Scientist: The target is a DUF1330 domain-containing protein from Pseudomonadota, possibly just one domain of it: MAAFFIVTTTVKDSEAYQTYVQSVGPTLVAFGGKALLRGKAVAALAGTMTHQMVGIIEFPDIDELNAWHASEAYQVLIPLRSRAADMTITSYVVPA

The starting minibinder is: QSPREKAREAFEELLEAIKEGKDAEEVIDLFLKLIQYFSENDRRYALRVFFLLLKNRNPELFKEVASSPRLRRFFSQ

Colleague: Nothing here is measured; all structures and outcomes come from a structure prediction model.

Scientist: The first round makes R8K, A46N and N56R in the binder. What happens?

Colleague: The variant ranks far worse, so the starting sequence remains the working design. R8, in the binder's first helix, lies against the target's A30 and F31 and forms a salt bridge with its E64. In the third helix, A46 meets target P26 and N56 meets target V76. The model cannot place the variant reliably, so no single substitution can be blamed.

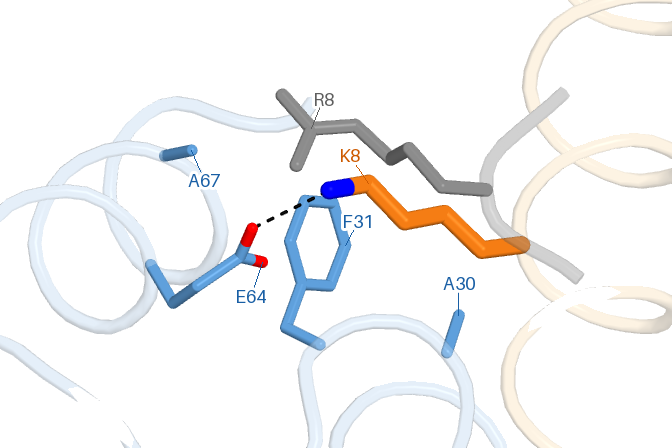
R8K beside the target's A30, F31, E64 and A67, with the old side chain gray, the new one orange and target residues blue. Here and below, any dashes link polar atoms that lie close in one sampled model; the text counts only contacts that most of the models share.

Scientist: What about A7E, F38M and R48K?

Colleague: They are predicted to be strongly deleterious. Binder position 7 shifts from the target's A30 to V29. The loop residue F38 covers target P26 and V29, whereas methionine finds no steady contact, and K48 only grazes target T19 and S23. Losing the ring and putting a charge beside nonpolar residues may both cost something.

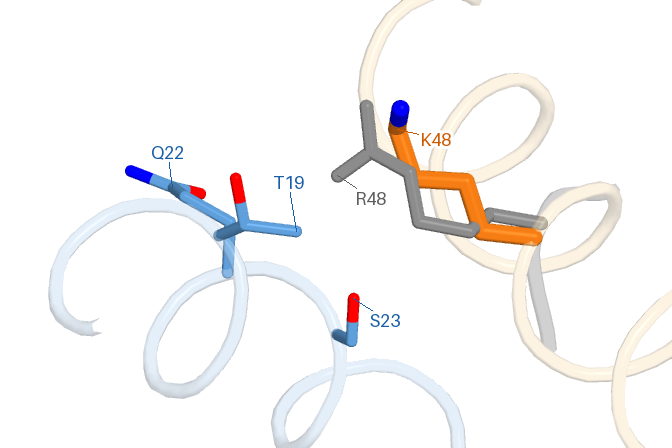
R48K with the target's T19, Q22 and S23.

Scientist: And R8L, Y45Q, R48N and L53R?

Colleague: That variant is much less likely to bind, by the model, and has no dependable pose. Leucine cannot replace R8's salt bridge. The third helix also gives up Y45, which rests on the target's Q22 and P26, R48 on its T19, and L53 on its E72.

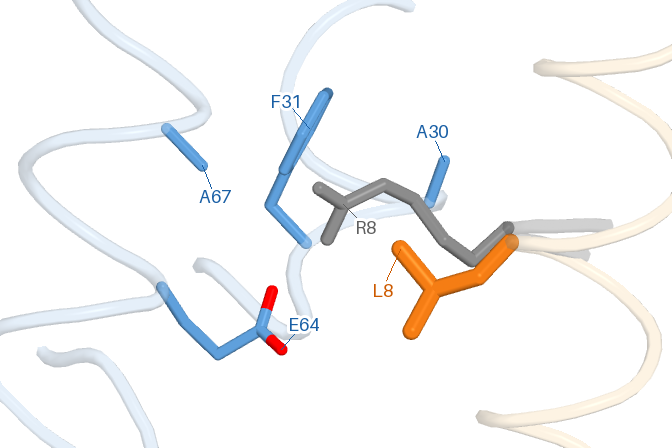
R8L near target A30, F31, E64 and A67, with the variant laid onto the earlier design's pose.

Scientist: How do L15I, D42Q and R57F fare?

Colleague: They rank worse. I15, in the first helix, touches the target's E72 as leucine does. D42 sits against target P26 and V29, but glutamine only skims them. F57 trades a salt bridge with E72 for packing against it. Either the looser fit or the lost charge pair could matter.

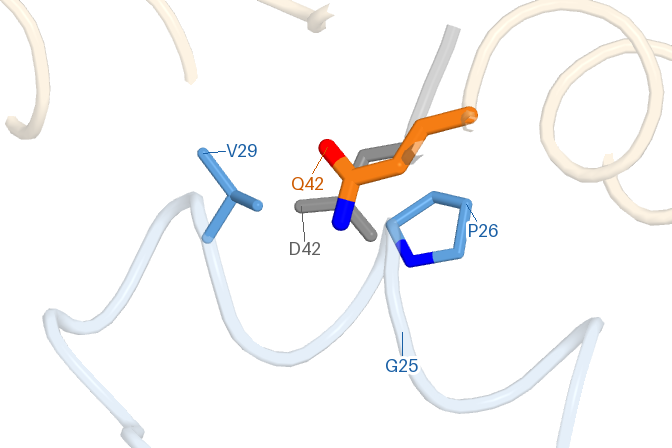
D42Q alongside the target's G25, P26 and V29.

Scientist: Next come P3L, Y45G, R48V and R57F.

Colleague: This set is predicted to be beneficial and becomes the working design. Binder position 3 has no steady target contact either way. G45 barely reaches the target, while V48 packs against both its T19 and S23, and F57 lies on its E72. The binder's V49 exchanges target T27 for L77, and its L53 gains target V76. Smaller side chains at 45 and 48 may let the third helix settle more snugly, though neither is tested alone. The salt bridge at 57 appears dispensable.

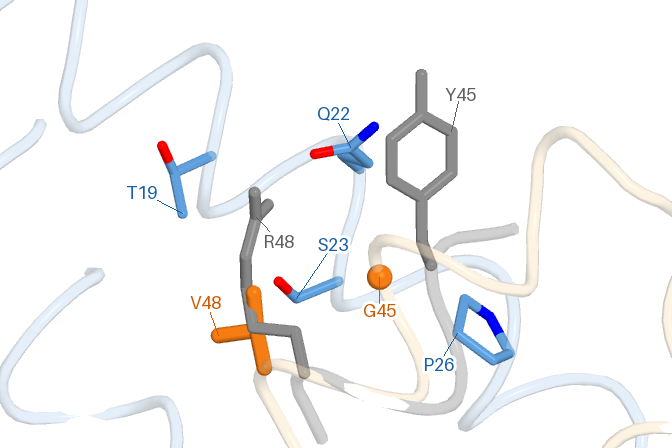
R48V and Y45G facing the target's T19, Q22, S23 and P26.

Scientist: With those in place, what do F38Y, D42K and L53Q do?

Colleague: The design ranks far worse, and its placement becomes uncertain. Binder residues F38 and D42 share the target's P26, while L53 spans its E72 and V76. Adding a hydroxyl, reversing a charge and making a leucine polar could each disturb that packing.

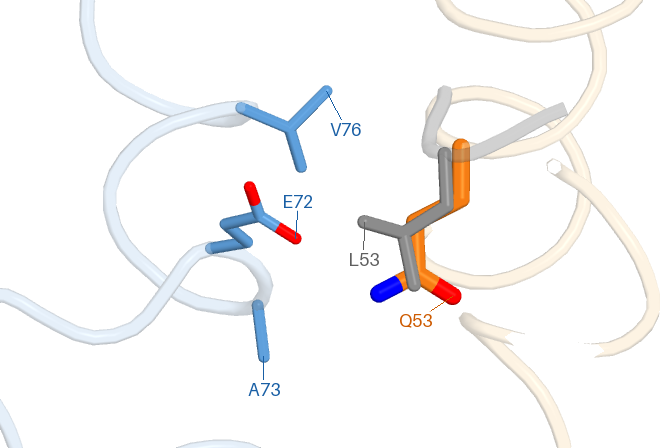
L53Q next to the target's E72, A73 and V76.

Scientist: Suppose we take R8G, K19R and L52K.

Colleague: By the model, binding is far less likely, and the binder docks differently. Glycine removes R8's salt bridge with the target's E64 and its hydrogen bond to the backbone of target A30. Binder residue 19 leaves its salt bridge with target E72 to hydrogen-bond with T19 and Q22, and residue 52 moves from target V76 to P26. The new contacts evidently don't compensate.

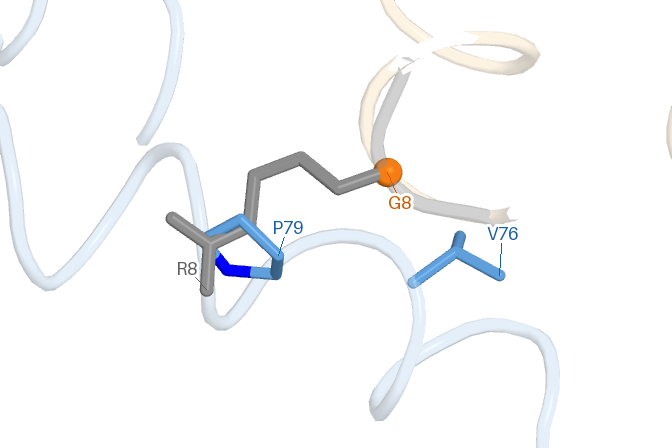
R8G near target V76 and P79, with the old binder laid onto the new pose.

Scientist: What of F38Y, V49L, L53T and F57D?

Colleague: The prediction is strongly deleterious. Y38 keeps the loop's contacts. L49 retains the target's L77 but swaps its S23 and A73 for T27, and the shorter T53 hardly reaches target V76. D57 brings a negative charge close to the target's E72. Repulsion and thinner packing are plausible causes.

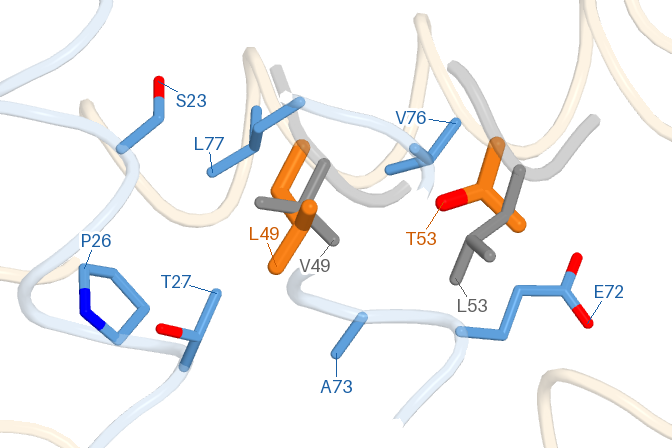
V49L and L53T among the target's S23, P26, T27, E72, A73, V76 and L77.

Scientist: And R8F, F11V and N56Q together?

Colleague: They rank much worse, with a different pose. F8 lands on the target's V29, and the salt bridge is gone. Binder residue 11 moves from target A73 to P26 and V29, and residue 56 from target V76 to F31. A ring can pack but lacks arginine's polar bonds, which may help set the orientation.

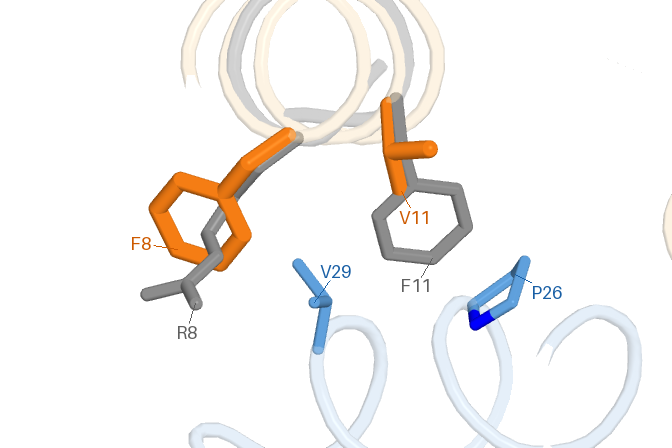
R8F and F11V by target P26 and V29, with the old binder laid onto the new pose.

Scientist: How about R4T, R8K and N56I?

Colleague: This variant is much less likely to bind, by the model. R4, in the first helix, reaches across the target's A30, F31 and G32 and pairs with its E64; threonine touches only F31. K8 keeps its salt bridge but loses the backbone hydrogen bond, and I56 stays on target V76. So one positive charge at E64 may not be enough.

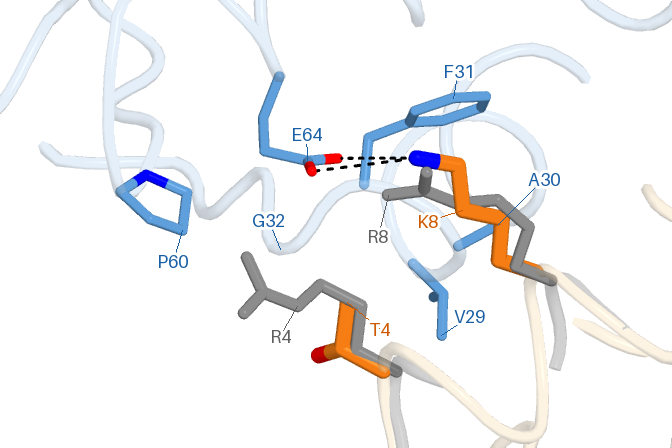
R4T and R8K with the target's V29, A30, F31, G32, P60 and E64.

Scientist: What follows from F11W, A46R, L52H and F57Q?

Colleague: A far worse ranking, and no trustworthy pose. Bulkier residues replace F11, against the target's A73, and A46, against its P26, which could cause crowding. More polar ones replace L52 and F57, which pack against target V76 and E72. Their effects cannot be separated.

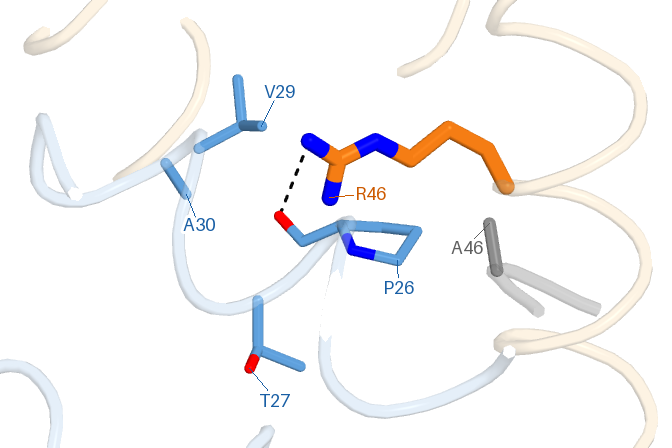
A46R beside the target's P26, T27, V29 and A30.

Scientist: Now L52F, L53M and F57P.

Colleague: These are predicted to be highly deleterious. F52 adds the target's L80 to V76, but M53 loses target E72, P57 makes no steady contact, and the binder's N56 comes off V76. Proline lacks the backbone hydrogen a helix needs, so it may distort this part of the third helix.

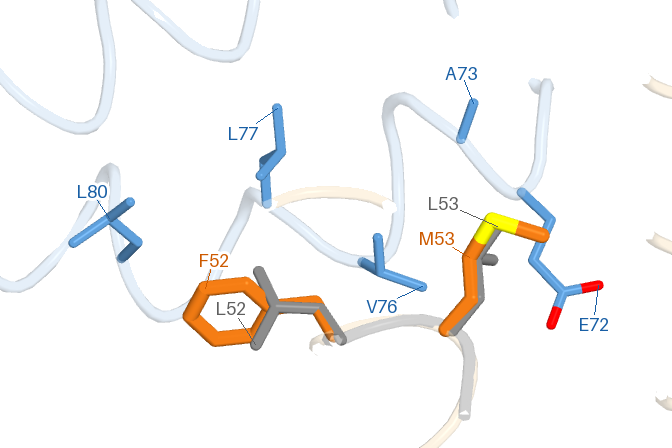
L52F and L53M with the target's E72, A73, V76, L77 and L80.

Scientist: Where do R8K, L15I and L53Y leave things?

Colleague: The variant ranks far below the working design. K8 keeps only the target's A30, I15 scarcely touches its E72, and Y53 holds E72 but loses V76. The binder's A7, N56 and F57 shed contacts too, suggesting that both helices loosen.

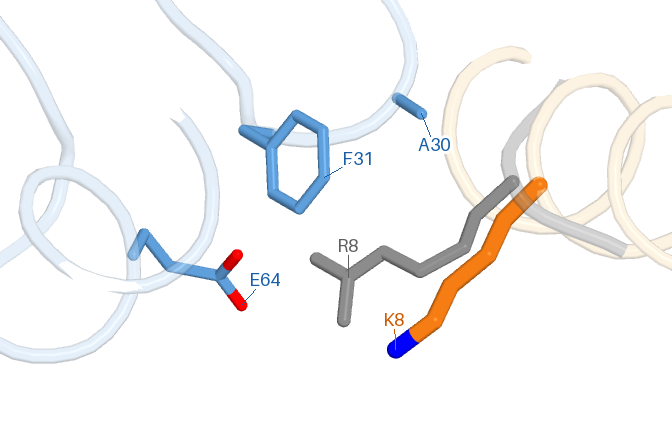
R8K against the target's A30, F31 and E64.

Scientist: What about F11M, N41S and N56R?

Colleague: The result is more likely to bind, by the model, and is the new working design. Where F11 meets the target's A73, M11 packs against its A30 and F31; a flexible nonpolar chain may fit that patch better than a rigid ring. S41 gives up a faint contact with target Q22, and R56 stays on target V76. N56R also appears in the first round, so it is tolerable in at least this company. The credit belongs to the set.

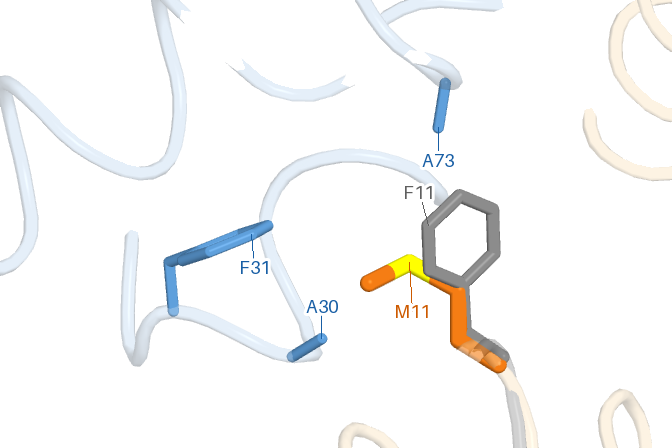
F11M with the target's A30, F31 and A73.

Scientist: From there, R4N, A7L, G45L and R56V?

Colleague: They rank far worse, and the model settles on no clear pose. Asparagine cannot form R4's salt bridge with the target's E64. Leucines may crowd the spots where A7 meets target V29 and A30 and where G45 approaches target Q22, S23 and P26. Valine also shortens the side chain facing target V76.

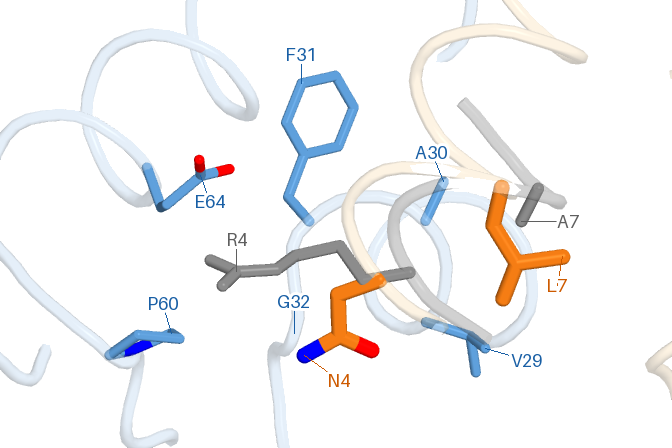
R4N and A7L near the target's V29, A30, F31, G32, P60 and E64.

Scientist: And Y37H, D42E, V48D and L52F?

Colleague: The set is predicted to be deleterious. H37, in the second helix, loses a marginal contact with the target's V29, while E42 stays on its P26. F52 spreads over target V76, L77 and L80, but D48 only brushes target T19 and S23. Replacing valine's packing with a charge may outweigh the ring's added reach.

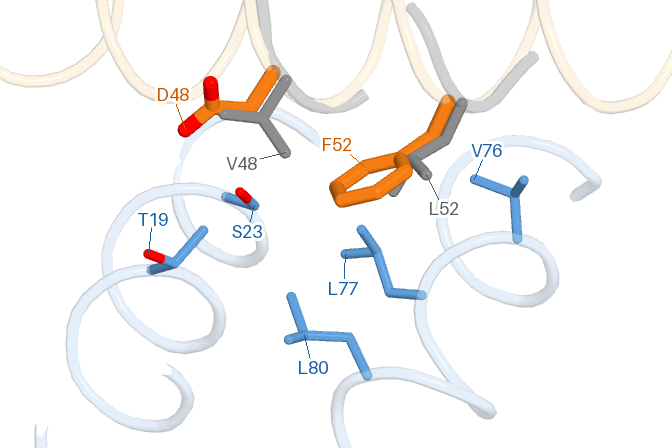
L52F and V48D with the target's T19, S23, V76, L77 and L80.

Scientist: What happens with R4Q, R8K, G45L and A46L?

Colleague: The model makes binding far less likely, and the pose changes. Neither Q4 nor K8 holds the target steadily, so both salt bridges disappear. L45 packs against the target's S23 and L77, while L46 just grazes its Q22 and P26. Losing the arginines and adding bulk could each displace the binder.

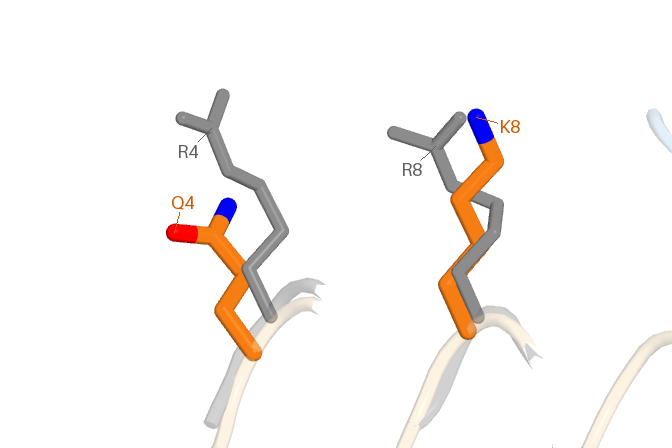
R4Q and R8K, with the old binder laid onto the new pose and no target residue close enough to draw.

Scientist: How do K33N, D42Q and A66L compare?

Colleague: They are predicted to be neutral, and the working design stays as it is. Binder positions 33 and 66, in the second and fourth helices, have no steady target contact before or after. Q42 rests on the target's P26 as aspartate does, suggesting that the negative charge is unnecessary there.

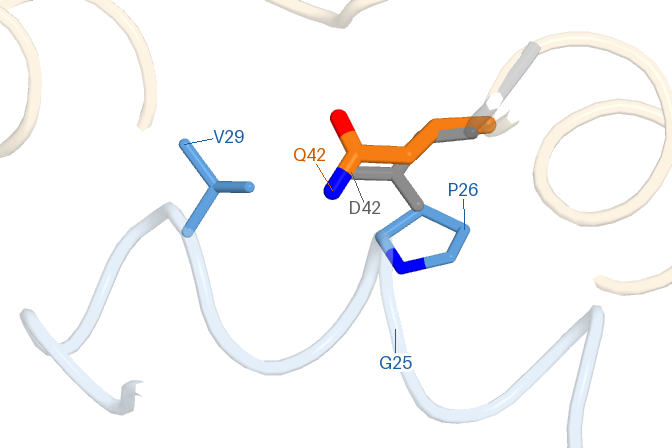
D42Q by the target's G25, P26 and V29.

Scientist: Which design is best overall?

Colleague: The one carrying P3L, F11M, N41S, Y45G, R48V, N56R and R57F. It ranks far better than the start and has a confidently predicted interface: QSLREKAREAMEELLEAIKEGKDAEEVIDLFLKLIQYFSESDRRGALVVFFLLLKRFNPELFKEVASSPRLRRFFSQ

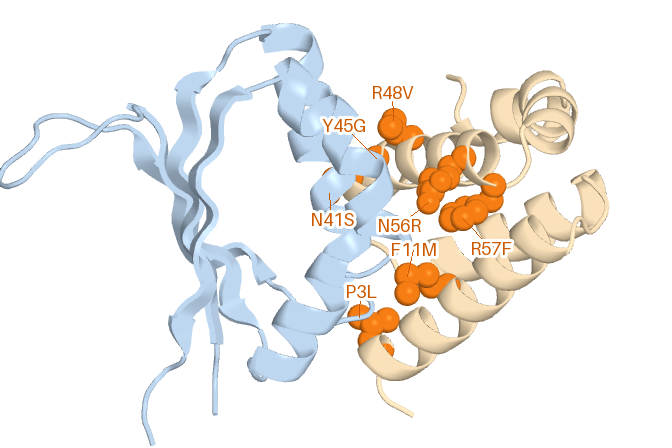
The final complex, with the target pale blue, the binder pale orange and side chains that differ from the start as orange spheres.

Scientist: So what does this target want from a binder?

Colleague: The predictions favor arginines at binder positions 4 and 8, lying over the target's A30 and F31 and pairing with its E64. Every variant replacing either ranks far worse, even with lysine at 8, although other substitutions always come along. Beside them, a small A7 and a flexible, nonpolar M11 suit the same patch.

Around the target's P26, they favor the binder's F38 ring and small residues at 45 and 46, with aspartate or glutamine at 42. Compact valines at 48 and 49 meet target S23, with V48 also reaching T19 and V49 reaching A73 and L77. The binder's L52, L53 and R56 cover target V76, while its L15, L53 and F57 pack against target E72 and its K19 supplies the opposite charge.

The predictions argue against leucine at binder position 45, bulk at 46, aspartate at 48 or 57, proline at 57, and polar replacements for the leucines at 52 and 53. All of this is inferred from combined substitutions, and whether any of these designs really binds is unknown.